The target is a Pseudomonas protein containing a TrfB transcriptional repressor domain, and the binder is an antibody Fv that sits on a mostly helical patch of its surface.

Target sequence: MTTLQIMSALEFDEQKHKLRTLSAQTNQLARLVLVDGLNNTKAAEIVGMSRQNVNGAMNRVKALLADMPADYVYVKEWMPAKMATEVRAKLKAQKVKNVSGENKSNICK

Starting design: VH: EVTLKESGPALVKPTQTLTLTCTFSGFSMSGRGIKAGWIRQPPGKALEWLANIYLFDEKLYNPSLKNRLTISKDTSKNQVVLTMTNMDPVDTATYYCARIYRGVFDVWGQGTMVTVSS VL: DIQMTQSPSSLSASVGDRVTITCLASEDIDNYLAWYQQKPGKAPKLLIYAADNLQSGVPSRFSGSGSGTDYTLTISSLQPEDFATYYCQQSLYSTDTFGGGTKVEIK

Predicted complex (target, then binder):
């Protein structure tokens, strides 16, 4: 249930301009995972990417499709409540500085 | 409803190349909508996966047979084609094509028996 | 090079019996496992995908379970039409490996 939302081929084509800075290998990976619906491991093996690199590559794809810098990651973790308060405060401050526009359901889920 | 049908020769001589065609019918698909695999079964034996082809023409092959197999598709004819070189009597089997959906083979053809014999 | 080992290779059971078939993977396959049924002279039919999801149109007496390397197909009350050979198949890696099959015979 934690897999990426699968896109139609048309939906991917409409958004592929967001991935233009990524290698042909990573773009091929993104198509296999997001359109074909393959898991990361199988897709990595098809494109000749190591299993160690595939999660990072897909994180960059996800960030760019969410209109975030490629070095951003989506995080969903249990943590102490005090720590969660601190993290939310830091994210709120960072949210004011986002370049790609306003995303009110941004980063923390 | 989707149906698949395999076609090709029933008899092949050793060393010859086998070409099998899988034809999809009974559905509406874009030219990039075909995902399929080939699986064979020698008489009385287990299923053996051969090859897959995906939406963007990416391909996977069984490593033990990789040098002998080529999979392709002709989207104008709704067909997937398997070529297997240097046939040997041990390759005698029923050959199936199957549609890939959610990473598994959800619709199968009825199979075609291929005998490799002098 | 994933090895998929099914056990038993064959079994006989009576109508109404609970039947379990196991599939052992040589590496963790993270629930990327399917079960297929094949009746004599017929093509295989998908029963279960992603370890425990029942394919549409498959009777509810069929169920899948397991995780990691150990997976099980269960038929809660065997019916005469369940006489068949059952195959597991992993799809995590680039080799879509099938198990050796389990032949189920009705006494």
């Amino acid at each position: 249930m934690t897999t990426l939302q699968i896109m139609s081929a048309l939906e991917f084509d409409e958004q592929k301009h967001k991935l233009r800075t990524l290698s042909a290998q990573t773009n091929q990976l993104a198509r296999l995972v997001l359109v074909d619906g393959l898991n990361n491991t199988k897709a990595a093996e098809i494109v000749g990417m190591s299993r160690q690199n595939v999660n990072g590559a897909m994180n960059r794809v996800k960030a760019l499709l969410a209109d975030m810098p490629a070095d951003y990651v989506y995080v969903k973790e249990w943590m102490p409540a005090k720590m969660a308060t601190e993290v939310r405060a830091k994210l709120k401050a960072q949210k004011v500085k986002n370049v790609s526009g306003e995303n009110k359901s941004n980063i923390c889920k | 409803e989707v149906t698949l049908k395999e076609s090709g020769p029933a008899l092949v001589k050793p060393t010859q190349t086998l070409t099998l065609t899988c034809t999809f019918s009974g559905f509406s698909m874009s030219g990039r909508g075909i995902k399929a695999g080939w699986i064979r079964q020698p008489p009385g034996k287990a299923l053996e996966w051969l090859a897959n082809i995906y939406l963007f023409d990416e391909k996977l092959y069984n490593p033990s047979l990789k040098n002998r197999l080529t999979i392709s598709k002709d989207t104008s004819k709704n067909q997937v084609v398997l070529t297997m070189t240097n046939m040997d009597p041990v390759d005698t089997a029923t050959y199936y094509c199957a549609r890939i959906y959610r990473g598994v083979f959800d619709v199968w053809g009825q199979g075609t028996m291929v005998t490799v014999s002098s | 090079d994933i090895q998929m080992t099914q056990s038993p290779s064959s079994l006989s059971a009576s109508v109404g019996d609970r039947v379990t078939i196991t599939c052992l993977a040589s590496e963790d396959i993270d629930n990327y496992l399917a079960w297929y049924q094949q009746k004599p002279g017929k093509a295989p039919k998908l029963l279960i995908y992603a370890a425990d999801n029942l394919q549409s149109g498959v009777p509810s007496r069929f169920s899948g379970s397991g995780s990691g390397t150990d997976y099980t197909l269960t038929i809660s009350s065997l019916q005469p039409e369940d006489f068949a050979t059952y195959y597991c198949q992993q799809s995590l890696y680039s080799t879509d490996t099938f198990g050796g099959g389990t032949k189920v015979e009705i006494k």

The structures and binding effects are computed rather than measured, and may be mistaken. Antibody residues are marked HC or LC for heavy or light chain and numbered sequentially along each; unmarked residues are the target's. At the start, CDR-H2 lies against target L32, V35, D36 and I46, while CDR-L3 meets N39, T41, K42 and E45. Each variant is made from the best design so far, called the reference, and compared with it.

## Variant 1: HC F56W

HC F56, in CDR-H2, rests against target R31 and V35. Placed in the reference, HC F56W seems inconsequential for predicted binding. The indole keeps both contacts and reaches A9, but the added aromatic surface apparently buys nothing, and the reference stands.

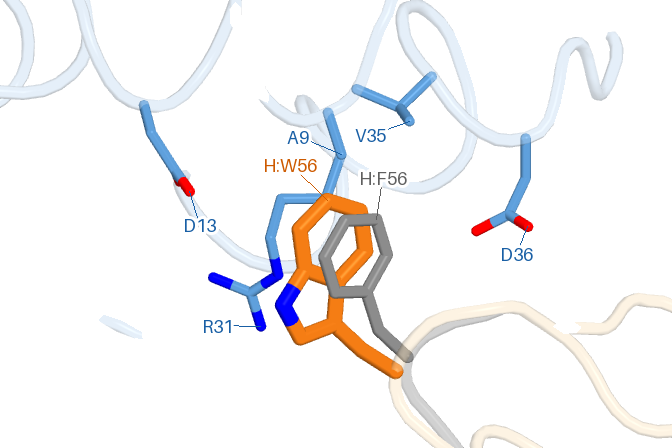
HC F56W near target A9, R31 and V35, with the old side chain gray, the new one orange and target residues blue. Dashes in these pictures mark polar contacts in a single prediction; some don't hold up in repeat predictions, and the text doesn't count them.

## Variant 2: HC L55K

Next door, HC L55 touches V35 and D36, and its backbone hydrogen-bonds to D36. Modeled here is HC L55K, which appears to leave binding unaffected. Lysine preserves those contacts and adds hydrogen bonds to Q5 and the V35 backbone. HC F56 gains A9, while HC Y54 and HC E58 lose I46, so gains and losses may cancel.

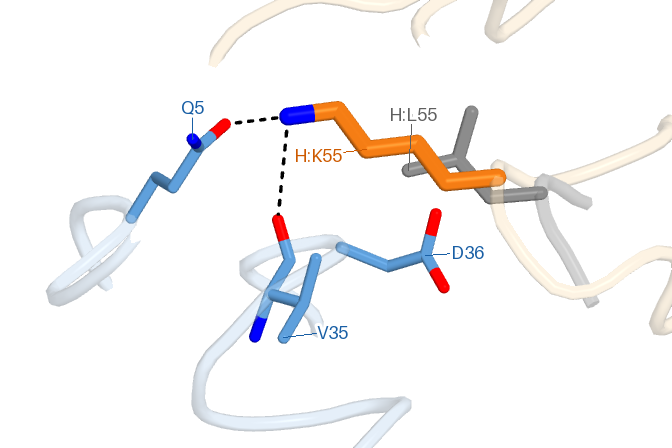
HC L55K with target Q5, V35 and D36.

## Variant 3: HC E58T

HC E58 hydrogen-bonds to Q28, lies against L32 and I46, and sits near the like-charged D36. Against the reference, HC E58T keeps predicted affinity at baseline. Threonine retains L32 and I46, though HC Y54 slips off I46. Relief from charge repulsion may offset the lost bond to Q28.

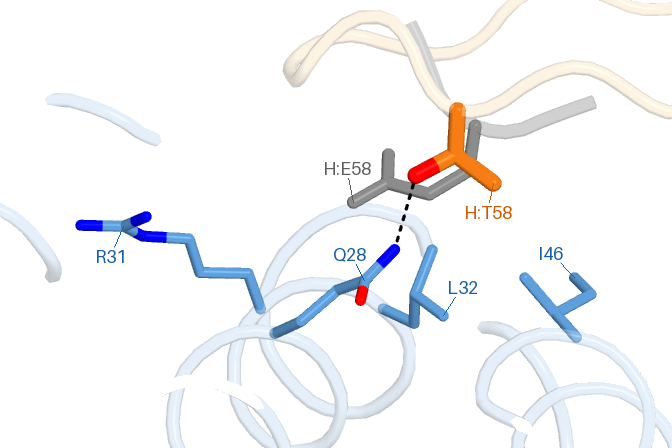
HC E58T among target Q28, L32 and I46.

## Variant 4: HC K35Y and HC F56Y

HC K35, in CDR-H1, touches D36 and hydrogen-bonds to its backbone, while HC F56 covers R31 and V35. Together, HC K35Y and HC F56Y seem to make no difference to predicted binding. HC Y56 does what the phenylalanine did, HC Y35 only grazes D36, and HC L55 stops packing against D36. The lysine's bond may be dispensable, although one substitution could mask the other.

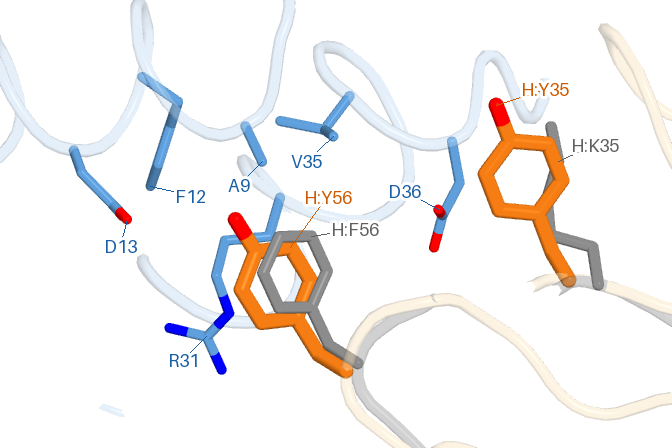
HC K35Y and HC F56Y near target R31, V35 and D36.

## Variant 5: LC Y93T

In CDR-L3, LC Y93 lies across T41, E45 and R51. When LC Y93T is modeled, it appears to enhance binding, and it becomes the reference. Threonine only brushes K42, E45 and R51, and HC Y54 loses I46, so these contacts do not explain the gain. Perhaps a compact, beta-branched residue better suits a loop that binds largely through its backbone.

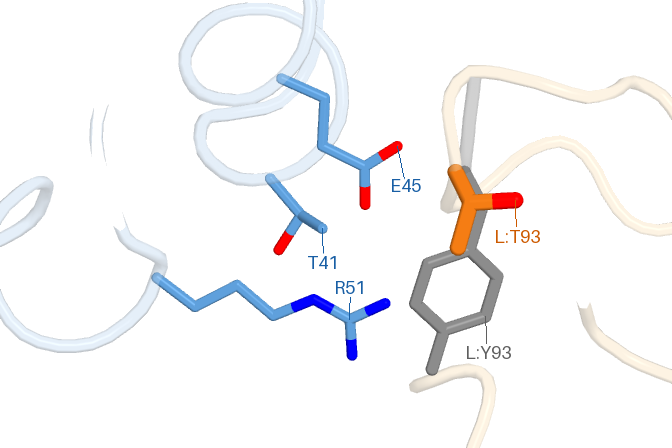
LC Y93T facing target T41, E45 and R51.

## Variant 6: HC R32M and LC E27W

In this reference, HC R32 of CDR-H1 has no lasting contact with the target, while LC E27 of CDR-L1 forms a salt bridge with R51. From that baseline, HC R32M with LC E27W lowers predicted affinity sharply. Neither new side chain finds a stable partner. The broken salt bridge is the obvious suspect, but the pairing leaves a role for the arginine open.

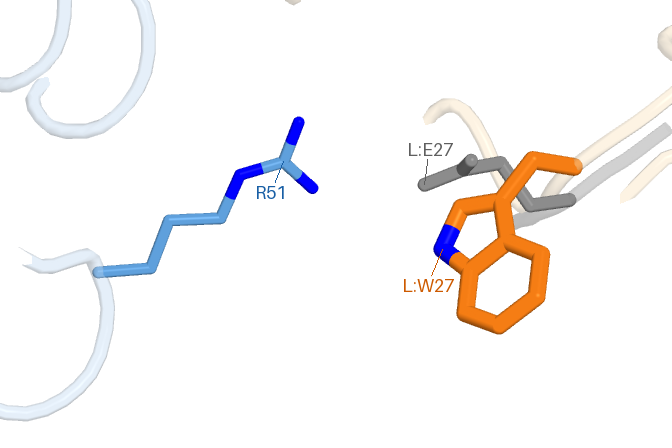
LC E27W and target R51.

## Variant 7: HC Y54F

HC Y54 leans on D36 and L38 from CDR-H2. Removing its hydroxyl with HC Y54F seems neutral for predicted binding. The ring now touches L38 and I46, which suggests that nonpolar packing is the main job here.

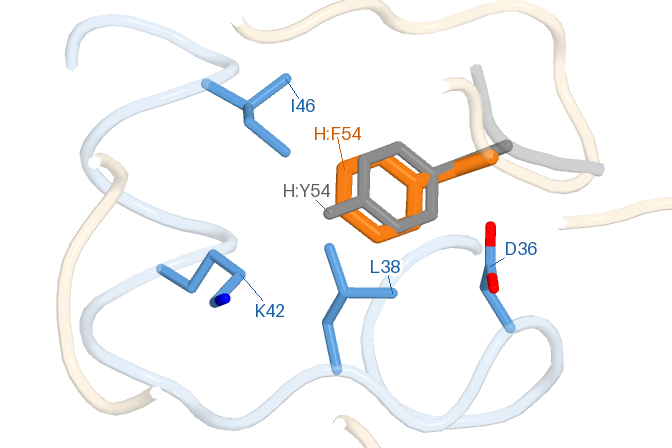
HC Y54F beside target D36, L38 and I46.

## Variant 8: HC E58H and LC E27Y

HC E58 bonds to Q28 and touches L32 and I46, and LC E27 pairs with R51. The modeled combination of HC E58H and LC E27Y appears to impair binding severely. Histidine keeps the packing but loses Q28, and tyrosine offers R51 a neutral hydrogen bond in place of the salt bridge. Since HC E58T gives up Q28 harmlessly and both variants lacking LC E27 fare badly, suspicion falls on the light-chain charge, though neither isolates it.

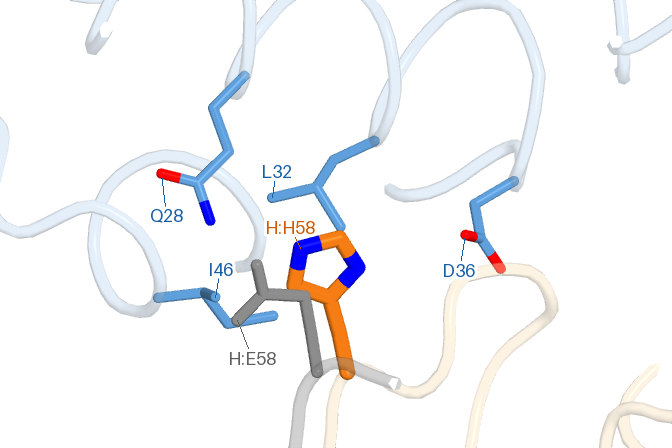
HC E58H among target Q28, L32, D36 and I46.

## Variant 9: LC T93Q

LC T93 makes only glancing contact with K42, E45 and R51. Relative to the reference, LC T93Q lowers predicted affinity. Glutamine skims T41, K42 and E45, and the neighboring LC L92 loses its backbone-to-backbone hydrogen bond with K42. This fits the idea that threonine helps by shaping the loop.

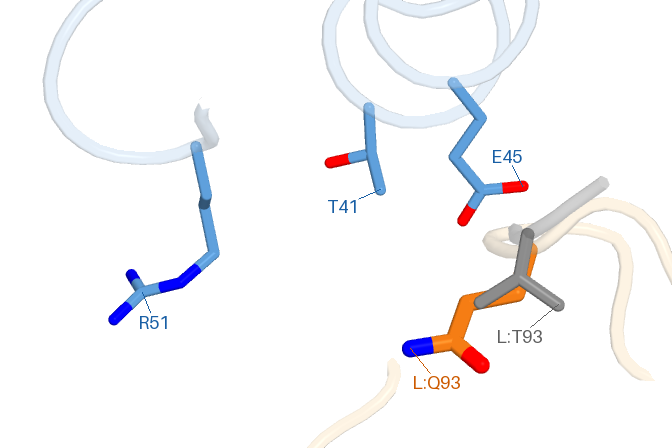
LC T93Q with target T41, E45 and R51.

## Variant 10: LC L92D

LC L92 rests on T41 and uses its backbone to bond to N39 and K42. In the reference, LC L92D seems unfavorable to predicted binding. Aspartate keeps all of this and adds a hydrogen bond to N39, but LC S91 loses its own bond to N39 and LC E27 parts from R51. The new bond probably cannot repay the disruption around it.

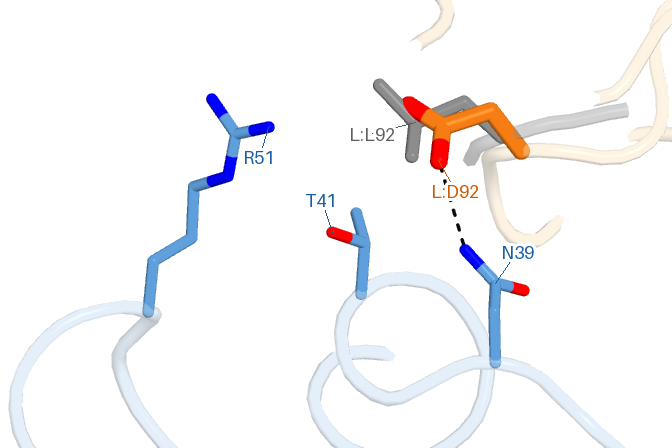
LC L92D near target N39, T41 and R51.

## Variant 11: LC S91E

The backbone of LC S91 hydrogen-bonds to N39 and K42. The model here carries LC S91E, which appears to weaken binding. Both bonds survive, so the contacts offer no explanation. A longer, charged side chain may be costly to accommodate so close to the interface.

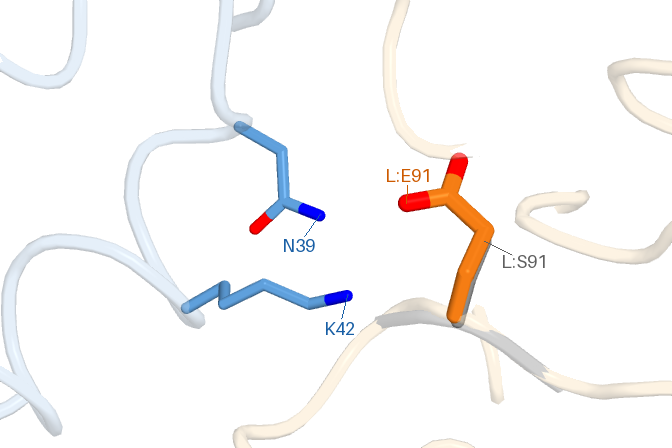
LC S91E beside target N39 and K42.

## Variant 12: LC S91N and LC S94R

While LC S91 bonds to N39 and K42, LC S94 holds E45 through both backbone and hydroxyl. Compared with the reference, LC S91N plus LC S94R greatly lowers predicted affinity. The antibody can no longer be placed reliably, so new contacts cannot be read. Arginine might look a natural partner for E45, but this loop plausibly needs a small residue at one or both positions.

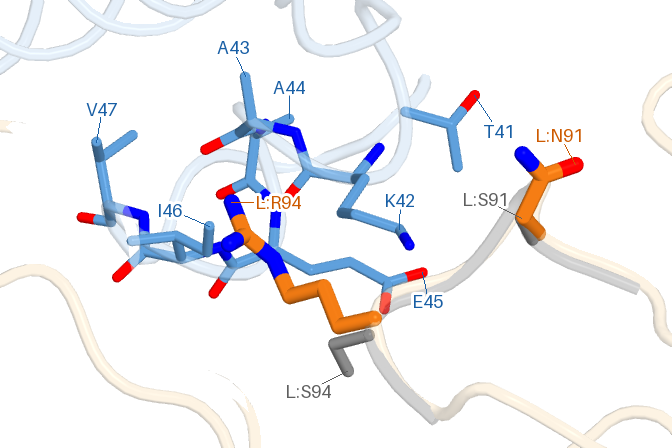
LC S91N and LC S94R laid onto the reference pose, near target T41, K42, E45 and I46.

## Variant 13: LC L92N and LC T93R

LC L92 engages N39, T41 and K42, while LC T93 touches the target only lightly. Introducing LC L92N with LC T93R seems detrimental to predicted binding. Asparagine has just a hydrogen bond to N39. Arginine lies on T41 and forms a salt bridge with E45, but approaches the positive R51. HC Y54 gains L32, whereas HC K35 and LC S91 lose their bonds to D36 and N39, respectively. Repulsion and lost bonds likely outweigh the new ion pair.

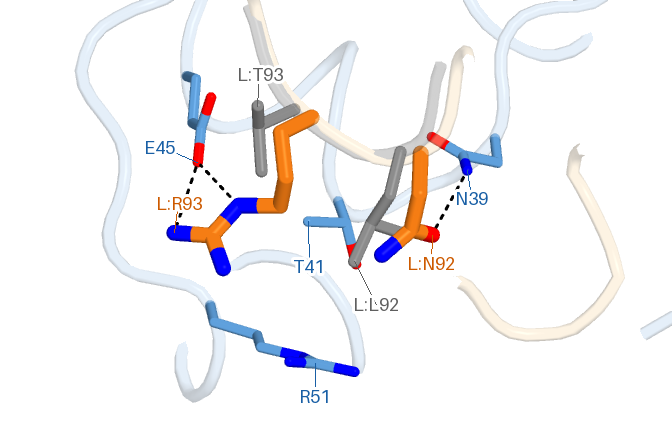
LC L92N and LC T93R with target N39, T41, E45 and R51.

## Variant 14: LC D96Y

LC D96, late in CDR-L3, forms a salt bridge with K42. As modeled, LC D96Y appears to damage binding badly, and no dependable pose emerges. This single substitution points to the pairing with K42 as an anchor, though tyrosine's bulk may add to the harm of removing the charge.

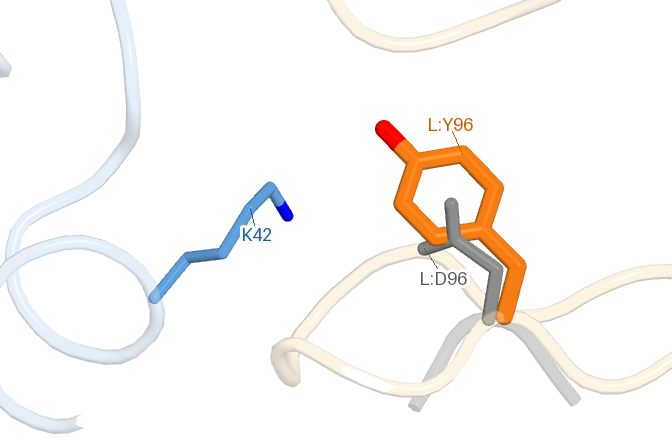
LC D96Y and target K42.

## Variant 15: LC Y32N

LC Y32, in CDR-L1, sits against N39. With the reference as baseline, LC Y32N leaves predicted affinity about level. Asparagine still touches N39 and adds a hydrogen bond to it, perhaps making up for the missing ring. The reference keeps its tyrosine.

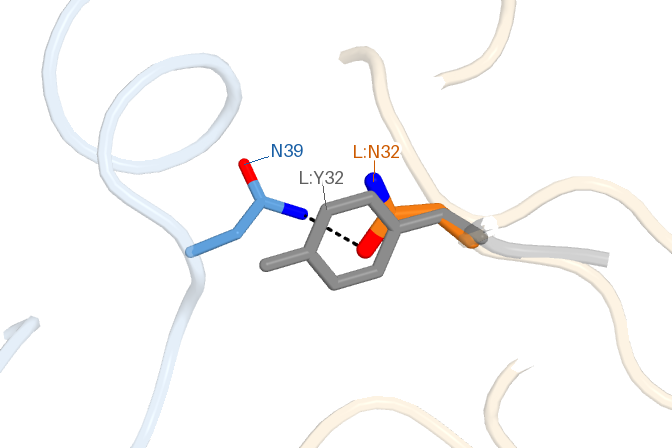
LC Y32N next to target N39.

## Variant 16: HC L60T and LC Y32R

HC L60 packs against K42 and I46, and LC Y32 against N39. Combining HC L60T with LC Y32R seems strongly unfavorable to predicted binding. Threonine reaches only I46, arginine stays on N39, the pose shifts, and LC S94 loses its packing with E45. A shorter side chain may leave K42 poorly supported, or an added positive charge may be unwelcome nearby; this variant cannot separate the two.

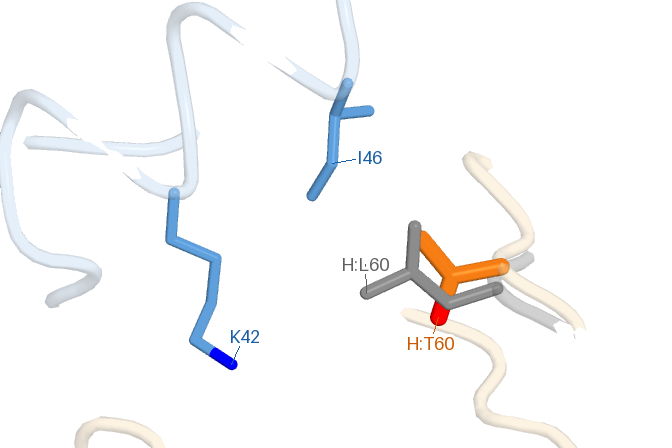
HC L60T with target K42 and I46.

## Variant 17: HC F56T

HC F56 still lies on R31 and V35. Modeled in its place, HC F56T appears to strengthen binding, and it joins LC Y93T in the reference. Threonine keeps both contacts, touches D36, and hydrogen-bonds to it through backbone and hydroxyl, although HC E58 loses its bond to Q28. Tryptophan and tyrosine bring no evident gain here, so the benefit probably comes from a short donor positioned to meet D36.

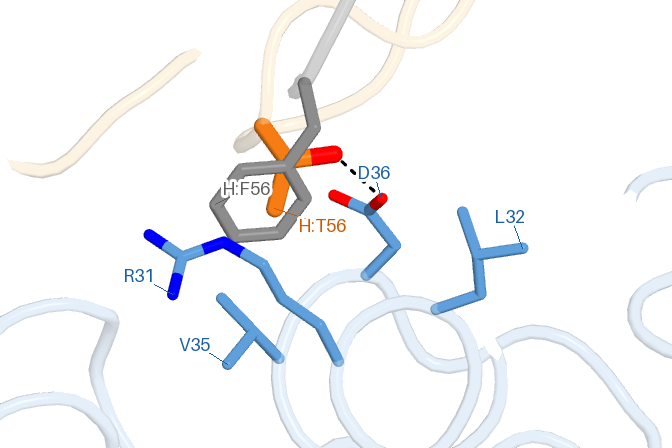
HC F56T among target R31, V35 and D36.

## Variant 18: HC K35G and HC L55S

HC K35 bonds to the D36 backbone, while HC L55 touches V35 and bonds to D36 through its own backbone. Against the reference, HC K35G with HC L55S raises predicted affinity, and both are kept. Glycine makes no persistent contact, but serine adds a hydroxyl bond to D36. The pose shifts, and HC R32 settles onto I6, M7 and S8. Trimming the two side chains may let the heavy chain seat more favorably, though the credit belongs to the pair.

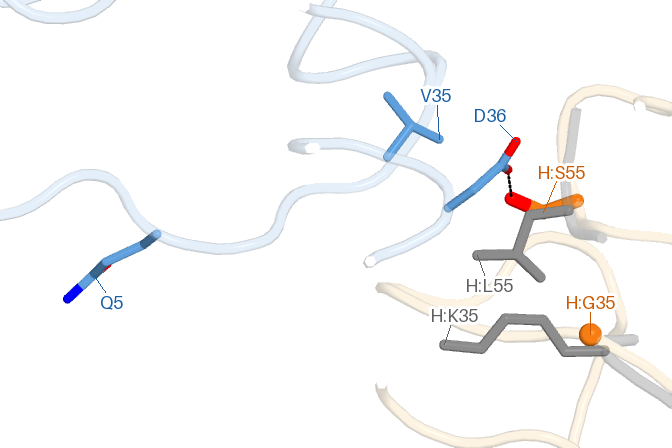
HC K35G and HC L55S near target Q5, V35 and D36.

## The resulting design

The best design overall carries HC K35G, HC L55S, HC F56T and LC Y93T. It is predicted to bind far better than the start, with a confidently modeled interface.

Final design: VH: EVTLKESGPALVKPTQTLTLTCTFSGFSMSGRGIGAGWIRQPPGKALEWLANIYSTDEKLYNPSLKNRLTISKDTSKNQVVLTMTNMDPVDTATYYCARIYRGVFDVWGQGTMVTVSS VL: DIQMTQSPSSLSASVGDRVTITCLASEDIDNYLAWYQQKPGKAPKLLIYAADNLQSGVPSRFSGSGSGTDYTLTISSLQPEDFATYYCQQSLTSTDTFGGGTKVEIK

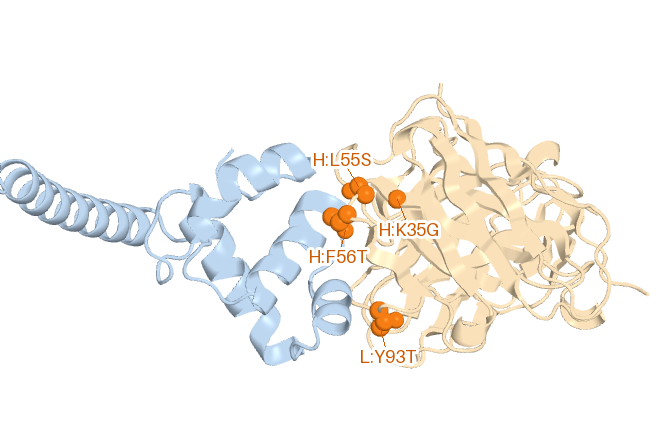
The final complex, with the target pale blue, the binder pale orange and side chains that differ from the start as orange spheres.

## What this target wants

Around target D36, the predictions favor short hydroxyl side chains. HC S55 and HC T56 each bond to it through backbone and side chain, with glycine accompanying them at HC 35. In that pose, HC G33 bonds to the V35 backbone, and HC R32 lies along I6 to S8 and pairs with E11. Nonpolar packing comes from a ring at HC 54 on L38 and a leucine at HC 60 on K42 and I46. Extra bulk at HC 56 earns nothing, while HC 58 tolerates threonine and LC 32 asparagine.

On the light-chain side, the predictions favor acids opposite the target's basic residues: LC D96 for K42 and, less directly shown, LC E27 for R51. They also favor a CDR-L3 whose backbone can bond to N39, K42 and E45, with serines at LC 91 and LC 94, leucine at LC 92 and threonine at LC 93. They argue against removing those acids or putting bulkier or charged residues into that stretch, even when the newcomer makes an attractive contact of its own.